# Antibody Fv variants against a CENP-V/GFA domain-containing protein

Target, a CENP-V/GFA domain-containing protein from Actinomycetota: MSSPVSLPLTGGCGCGAVRFELDAPPQIAVYCHCTRCRRRSGTNAGASARVDPATFRLVAGEEHLRAWQAEGGLEKVFCGSCGSGVLARRGDDGAVMVVRMGAFDGDPGVRPSAHQYTNYAAVWQPIPDDGLPRYPERMPS

Starting antibody Fv: VH: QITLKESGPTLVKPTQTLTLTCTVSGFSLSFLSVNWIRQPPGKALEWLGVIRTNGPPKYNAAFMSRLTITKDNSKNQVVLTMNNMDPVDTATYYCARGGFGFEGLVFLYWGQGTLVTVSS VL: DIQMTQSPSSLSASVGDRVTITCKASQDIDSYLAWYQQKPGKAPKLLIYDANKRLTGVPDRFSGSGYGTDFTFTISSLQPEDIATYFCQQAEEYPLTFGQGTKLEIK

Structure prediction before any mutation:
């Protein structure tokens, strides 16, 4: 999908308490099949978009947000009221690096471009034959 | 409503240890970082340090040898301790918090400030 | 450490005047620059972040511009309530550092 998107992009959590805006489309999106992404999302892969931190703005629901950080990773931020994953942030300065694709209200104007960490993919759901590159480990930058 | 409030005002003698408590409300210290910043009379603001949500605190190197910042998440308190106070440390001391995300390094929310006077 | 040099140190202007304050960083700070207003006996108030982004509720007569090392803060039409000291702050790296301030007075 390469249709123009209306800015700012908007999104939030499932219960509506957490709301955000994004002043530019995400830079890139990927499916991640690593064990942490599967457990965090509760499904076969996480679908997440890298964003320019300067374009992200939290507009409501800061008091609902909770964070969890695995050793050596970004802080995974979710709504404490409904459990929805929303974003991931850098622990040092709080910069929002990633927004979950499912948190956008509408079409963010990008699509996942690859599957990464496919060595750890769920045995109960084969990766679809969708023509995307598959990386056994982290997608090259 | 997000609020921060410093204890004090405080008078300390040279060489004594300053202890200030910042009490916060409207947000969790497990989720957002709190900074200490001071302003000597008529001078620029000086950033002292930050107590982060899950990492170690960071300190301005100019104060690092005598500065400790700790917190108690359950009491909503951030504590600044500064050893070996000197008259040049006389200032208004603020606790402050950034915004969420990119605004985390600029200060949207400030305490009212507390005057610390260091004199014999 | 990144030094922030602010000019002028004081400024006197009439109501309705356009006021310009500059801030220069000792090294490239991209757009990571904020402007604060501070009235006597009060904590600073954030007006502008990311060089040119005005906080919600800040009047549109306040604006910022710049990138890299040279930044400008402008009040397009000075009002009596704008009497204050104005500071810049870099948000590129620790330690966070501030300009020395510009004291603004009404003639």
């Amino acid at each position: 999908m390469s249709s123009p998107v209306s800015l700012p992009l908007t999104g939030g959590c499932g219960c509506g308490a957490v709301r955000f805006e994004l002043d530019a489309p995400p830079q890139i999106a990927v499916y991640c099949h690593c064990t942490r992404c599967r457990r965090r999302s509760g499904t076969n892969a996480g679908a997440s978009a890298r964003v320019d931190p300067a374009t992200f703005r939290l507009v409501a629901g800061e008091e609902h947000l909770r964070a969890w950080q695995a050793e050596g990773g970004l802080e995974k931020v979710f709504c404490g009221s409904c459990g929805s994953g929303v974003l991931a942030r850098r622990g040092d300065d709080g910069a929002v690096m990633v927004v979950r694709m499912g948190a956008f209200d509408g079409d963010p104007g990008v699509r996942p471009s690859a599957h990464q960490y496919t060595n750890y993919a769920a045995v109960w759901q084969p990766i679809p034959d969708d023509g995307l590159p598959r990386y056994p480990e982290r997608m090259p930058s | 409503q997000i609020t921060l409030k410093e204890s004090g005002p405080t008078l300390v003698k040279p060489t004594q240890t300053l202890t200030l408590t910042c009490t916060v409300s409207g947000f969790s210290l497990s989720f957002l970082s709190v900074n200490w910043i001071r302003q000597p009379p008529g001078k620029a603001l000086e950033w002292l340090g930050v107590i982060r949500t899950n990492g170690p605190p960071k300190y301005n190197a100019a104060f690092m040898s005598r500065l400790t910042i700790t917190k108690d998440n359950s009491k909503n308190q951030v504590v600044l301790t500064m050893n070996n106070m000197d008259p040049v440390d006389t200032a208004t001391y603020y606790c402050a918090r950034g915004g969420f995300g990119f605004e985390g390094l600029v200060f949207l929310y400030w305490g009212q400030g507390t005057l610390v006077t260091v004199s014999s | 450490d990144i030094q922030m040099t602010q000019s002028p140190s004081s400024l006197s202007a009439s109501v309705g005047d356009r006021v310009t304050i500059t801030c220069k960083a000792s090294q490239d700070i991209d757009s990571y620059l904020a402007w604060y207003q501070q009235k006597p006996g009060k904590a600073p108030k954030l007006l502008i972040y990311d060089a040119n982004k005005r906080l919600t509720g800040v009047p549109d007569r306040f604006s910022g511009s710049g990138y890299g090392t040279d930044f400008t803060f402008t009040i397009s039409s000075l009002q009596p309530e704008d009497i204050a000291t104005y500071f810049c702050q870099q948000a590129e790296e620790y330690p966070l550092t501030f300009g020395q301030g510009t004291k603004l007075e009404i003639k």

The site combined hydrophobic strand residues (Phe56, Leu58, Leu65, Val77, Leu87) with the charged Glu62, Glu75 and Arg89 and a loop carrying Asp92 and Asp93. Below, H: and L: mark the antibody's heavy and light chains, and target residues have no prefix. Numbering is sequential along each chain. All structures and binding outcomes were computed, and none was measured.

## CDR-H3, CDR-H1 and the light-chain framework

Round 1 tested H:F100V in CDR-H3, where H:Phe100 lay against Phe56, Leu58, Leu65 and Leu87. The running best, still the starting design, was predicted to be by far the better binder and was kept. The variant could not be placed reliably on the target. Valine was probably too short to cover this hydrophobic patch.

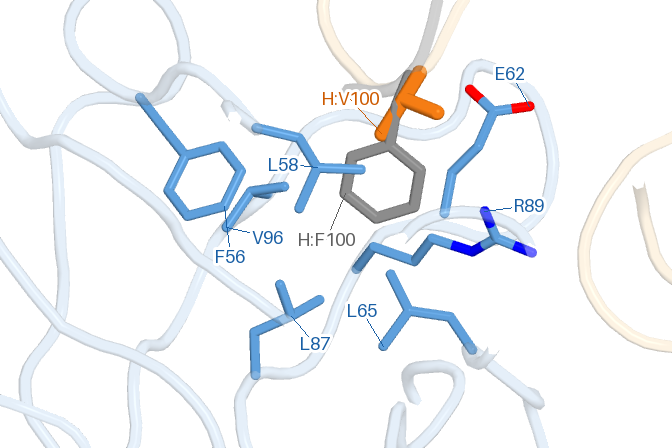
H:F100V beside Phe56, Leu58, Leu65 and Leu87, with the old side chain in gray, the new one in orange and target residues in blue. Here and below, any dashes link polar atoms that lie close in one sampled model; some don't hold up in repeat predictions, and the text doesn't count them.

Round 2 paired H:L32F in CDR-H1 with the framework edit L:Y49D. H:Leu32 rested on Glu62, and L:Tyr49 grazed Arg57. According to the prediction, the variant bound far worse than the running best, and both edits were dropped. Its binding position was uncertain, and the loss could not be assigned to either edit.

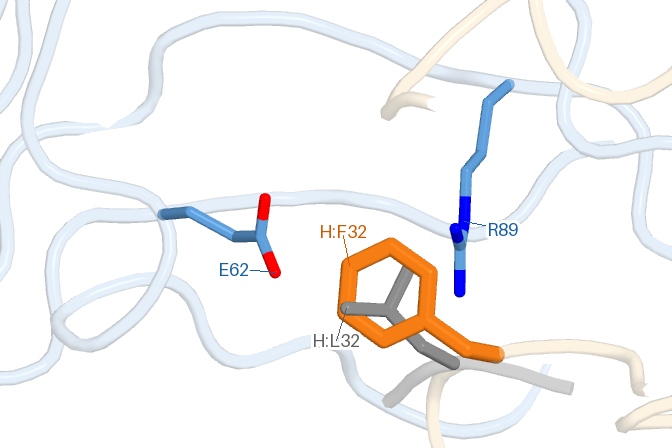
H:L32F with target residues Glu62 and Arg89.

Round 3 introduced H:F100L, replacing the ring that covered Phe56, Leu58, Leu65 and Leu87. Modelled engagement was severely impaired, so the running best stood. No dependable pose emerged. Since leucine is also nonpolar, the patch seemed to require the size or flat shape of phenylalanine as well as its hydrophobicity.

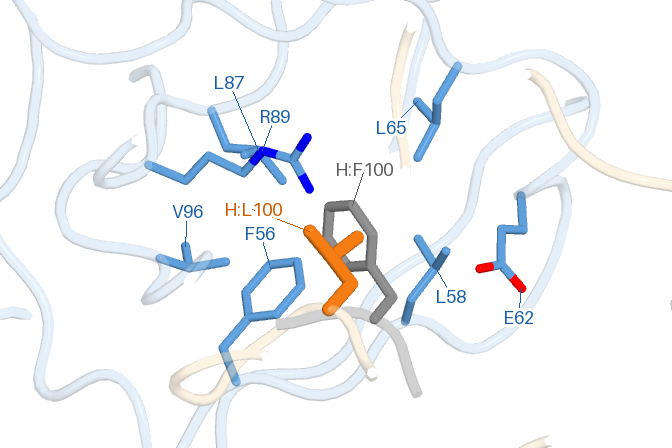
H:F100L with target residues Phe56, Leu58, Leu65 and Leu87.

Round 4 reversed a charge in CDR-H3 with H:E103K; H:Glu103 had made no stable target contact. The edit rendered the binder more potent in the prediction and was carried forward. H:Lys103 lightly touched Pro53 and Asp93, the H:Gly104 backbone gained a hydrogen bond to Asp93, and H:Leu105 settled against Asp92. Exchanging a negative charge for a positive one plausibly eased the approach of CDR-H3 to this acidic loop.

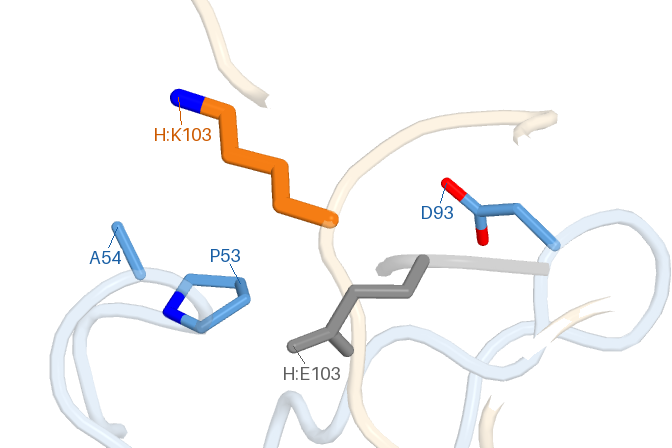
H:E103K near Pro53, Ala54 and Asp93, with the old binder overlaid on the new pose.

## CDR-H2 and the interface margins

Round 5 tested H:T53Y in CDR-H2, where H:Thr53 only just reached Glu75 and Arg89. With this edit, the running best was outperformed in computed binding, and the variant replaced it. H:Tyr53 packed against and hydrogen-bonded to both residues, suggesting that a longer side chain with a polar tip bridged a gap that threonine could not. Elsewhere, H:Gly101 and Val96 formed a hydrogen bond between their backbones, while packing was lost between H:Leu32 and Glu62, H:Phe100 and Val96, and H:Leu105 and Asp92.

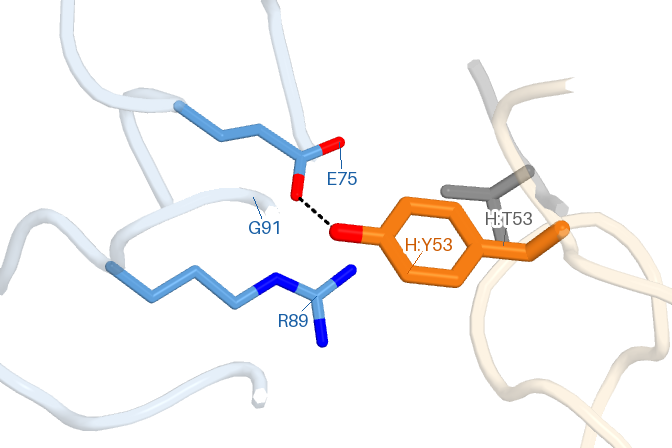
H:T53Y with target residues Glu75, Arg89 and Gly91.

Round 6 made the CDR-H1 edit H:S33N, at a serine with no persistent target contact. The variant was predicted to bind worse than the running best and was set aside. H:Asn33 brushed Asp92, and the bond between H:Gly101 and Val96 disappeared. The larger side chain may have shifted CDR-H3 while gaining little contact of its own.

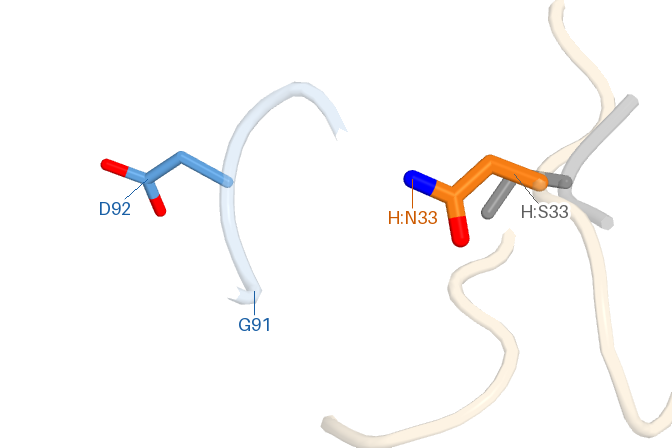
H:S33N with target residues Gly91 and Asp92.

Round 7 introduced L:A51S in CDR-L2, where L:Ala51 likewise had no lasting contact. Predicted engagement was essentially preserved, and the running best was left unchanged. L:Ser51 also stayed clear of the target, which probably explained why the added hydroxyl mattered so little.

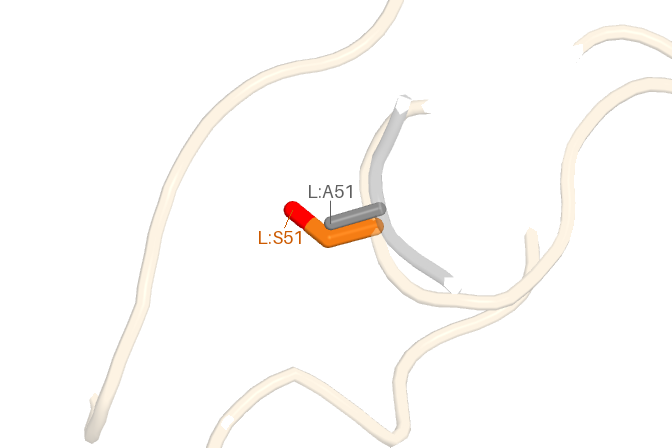
L:A51S, with no target residue close enough to be drawn.

## CDR-H1, CDR-H3 and their light-chain neighbours

Round 8 tested H:F31I in CDR-H1. H:Phe31 lay across Leu65, Arg66, Ala67 and Arg89, and its backbone hydrogen-bonded to Arg89. The edit made the modelled binder less potent than the running best and was not kept. H:Ile31 retained the same partners and the backbone bond, although H:Lys103 no longer packed against Pro53. A branched side chain probably covered the strand surface less fully than a flat ring.

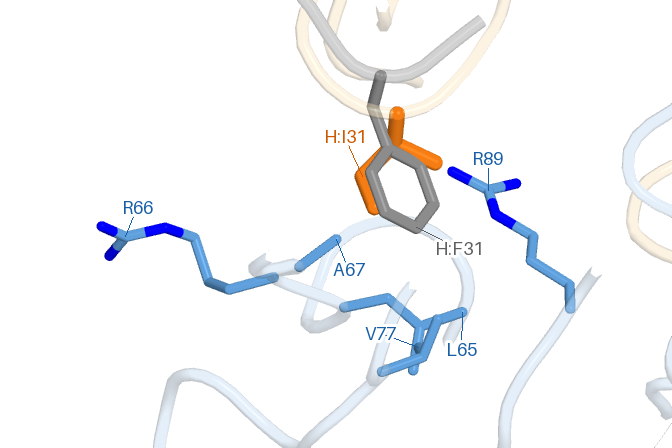
H:F31I with target residues Leu65, Arg66, Ala67, Val77 and Arg89.

Round 9 added a hydroxyl through H:F100Y. In the running best, H:Phe100 contacted Phe56, Leu58, Glu62, Leu65, Leu87 and Arg89. The running best remained the better predicted binder by a wide margin. The variant had no trustworthy pose, perhaps because the hydroxyl crowded the patch or was buried without a partner. An aromatic ring alone appeared insufficient.

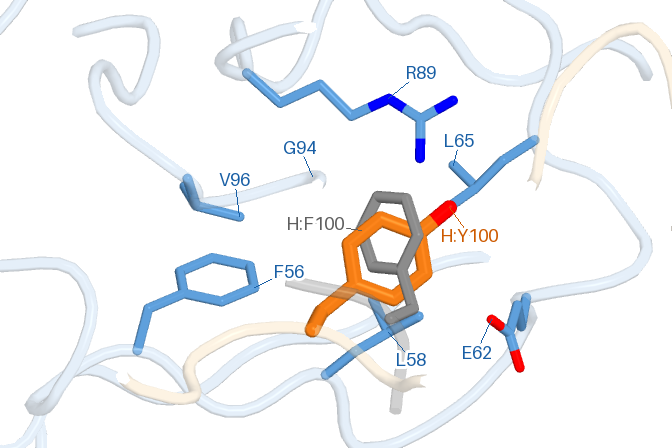
H:F100Y with target residues Phe56, Leu58, Glu62, Leu65 and Arg89.

Round 10 used H:F31D to put a short acid in place of the ring lying on Leu65, Arg66, Ala67 and Arg89. According to the calculation, the variant bound far worse than the running best, and it was discarded. Its contacts could not be assigned with confidence. Any attraction to the nearby arginines apparently failed to offset the loss of nonpolar surface.

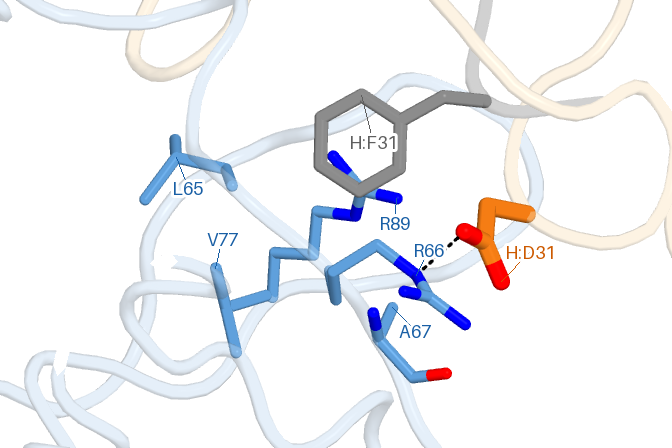
H:F31D with target residues Leu65, Arg66, Ala67, Val77 and Arg89.

Round 11 combined H:F102K in CDR-H3 with L:Y32W in CDR-L1. H:Phe102 skimmed Asp93, Gly94 and Ala95, while L:Tyr32 hydrogen-bonded to Arg90. Expected engagement was greatly impaired, and neither edit was retained. The complex was too uncertain to interpret. Loss of the phenyl ring or of the tyrosine hydroxyl could have contributed, but the edits were not tested separately.

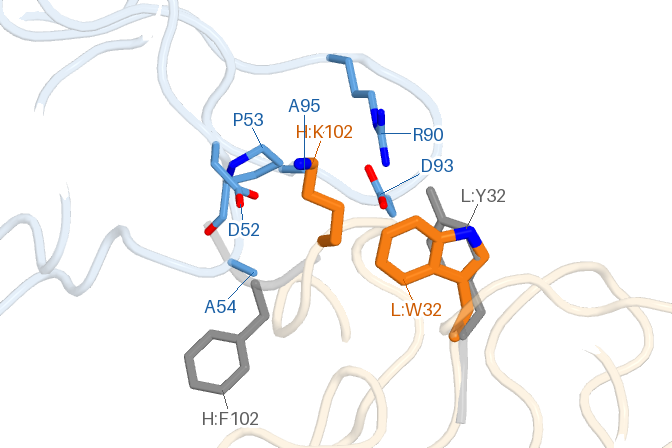
H:F102K and L:Y32W near Arg90, Asp93 and Ala95, with the variant overlaid on the earlier design's pose.

Round 12 tested H:F31E, placing a longer acid where H:Phe31 met Leu65, Arg66, Ala67 and Arg89. The edit left the binder far less potent in the prediction, and the running best was kept. As with aspartate, no reliable pose was obtained. The order of phenylalanine, then isoleucine, then the acids suggested a need for broad nonpolar contact.

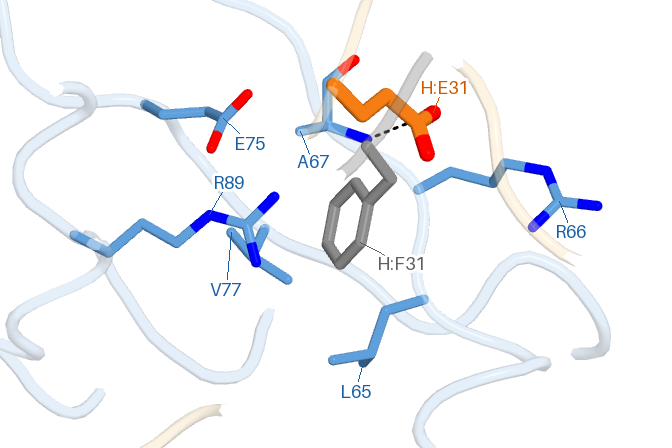
H:F31E with target residues Leu65, Arg66, Ala67, Glu75 and Arg89.

Round 13 applied H:K103A to a lysine that by then rested on Pro53 and Ala54. The running best was computed to be the better binder and stayed in place. H:Ala103 kept both contacts, but hydrogen bonds were lost between H:Gly101 and Val96, H:Gly104 and Asp93, and L:Tyr32 and Arg90. Others appeared from H:Tyr53 to the Gly91 backbone, H:Asn54 to Gln69, and L:Lys53 to the Ala54 backbone. Lysine's advantage over both glutamate and alanine was consistent with a benefit from positive charge near the acidic loop.

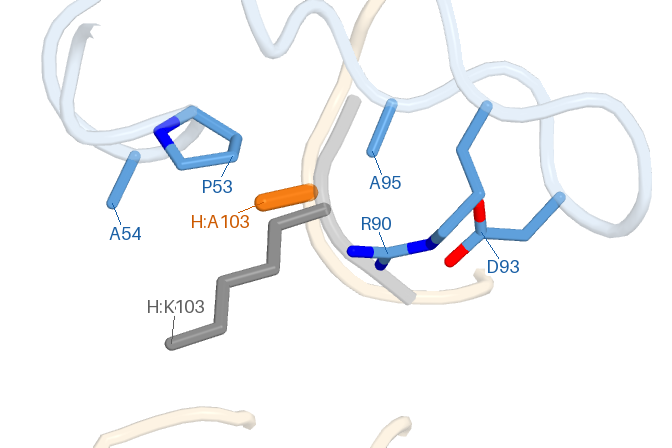
H:K103A with target residues Pro53, Ala54, Arg90 and Asp93.

Round 14 joined H:F100I to the framework edit L:Y49S. H:Phe100 sat among Phe56, Leu58, Glu62, Leu65, Leu87 and Arg89, whereas L:Tyr49 made only glancing contact with Ala54. Predicted engagement was sharply impaired, so the pair was rejected. H:Ile100 reached only Leu58 and Glu62, L:Ser49 made no stable contact, and H:Gly101 lost its bond to Val96. The reduced packing fitted the other results at H:Phe100, although a contribution from L:Y49S could not be excluded.

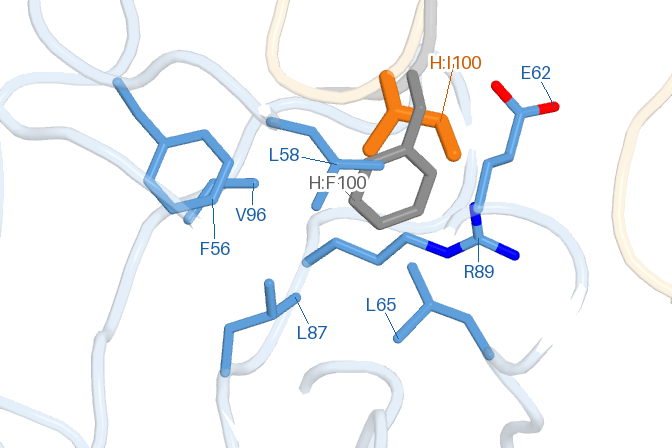
H:F100I with target residues Phe56, Leu58, Glu62, Leu65 and Leu87.

## The heavy chain at Glu75 and the Arg90 loop

Round 15 combined H:S33N with H:Y53R. H:Ser33 had no regular target partner, while H:Tyr53 packed against and hydrogen-bonded to Glu75 and Arg89. According to the prediction, the variant bound better than the running best, and both edits were adopted. H:Arg53 kept the packing, formed a salt bridge with Glu75 and hydrogen-bonded to the backbones of Arg90 and Gly91, despite lying near the like charge of Arg89. H:Asn33 grazed Asp92, and the bond between H:Gly101 and Val96 was again lost. Because H:S33N alone had been unfavorable in the same background, the gain probably came from arginine, whose long side chain can donate hydrogen bonds in several directions. H:Y53R was not tested alone.

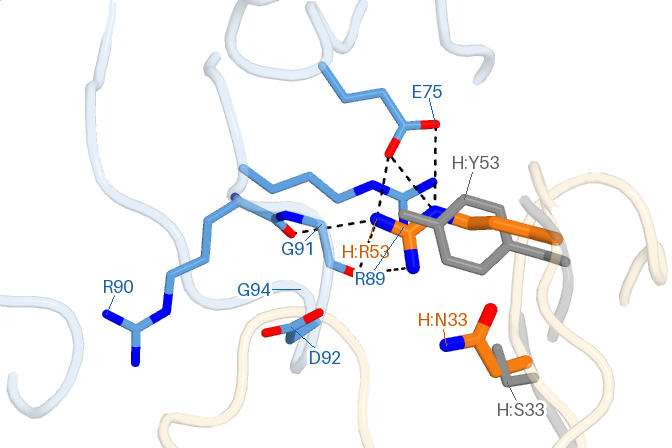
H:Y53R and H:S33N with target residues Glu75, Arg89, Arg90, Gly91 and Asp92.

## The whole interface

The overall best design came from round 15 and carried H:S33N, H:T53R and H:E103K relative to the start. It was predicted to bind far better than the starting design, with a confidently modelled interface.

Final antibody Fv: VH: QITLKESGPTLVKPTQTLTLTCTVSGFSLSFLNVNWIRQPPGKALEWLGVIRRNGPPKYNAAFMSRLTITKDNSKNQVVLTMNNMDPVDTATYYCARGGFGFKGLVFLYWGQGTLVTVSS VL: DIQMTQSPSSLSASVGDRVTITCKASQDIDSYLAWYQQKPGKAPKLLIYDANKRLTGVPDRFSGSGYGTDFTFTISSLQPEDIATYFCQQAEEYPLTFGQGTKLEIK

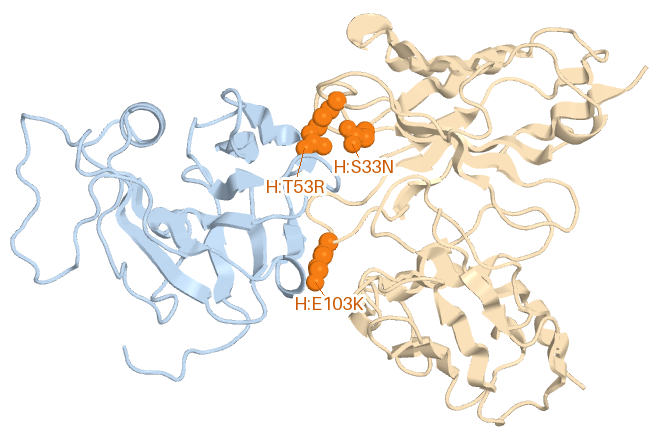
The whole final complex, with the target in pale blue, the binder in pale orange and side chains that differ from the start as orange spheres.

The predictions favored phenylalanines on the target's hydrophobic strands: H:Phe100 against Leu58, Leu65 and Leu87, and H:Phe31 against Leu65, Ala67 and Val77. Around them, they favored long, positively charged side chains, with H:Arg53 reaching Glu75 and the loop backbone, and H:Lys103 lying on Pro53 and Ala54 near Asp93. Supporting contacts, not probed individually, included the H:Arg97 salt bridge to Glu62, hydrogen bonds from H:Asn54 to Glu75 and L:Tyr32 to Arg90, and packing of H:Leu105 on Asp92 and Asp93. The predictions argued against replacing H:Phe100 with an aliphatic residue or tyrosine, H:Lys103 with glutamate or alanine, and H:Phe31 with isoleucine or, especially, an acid.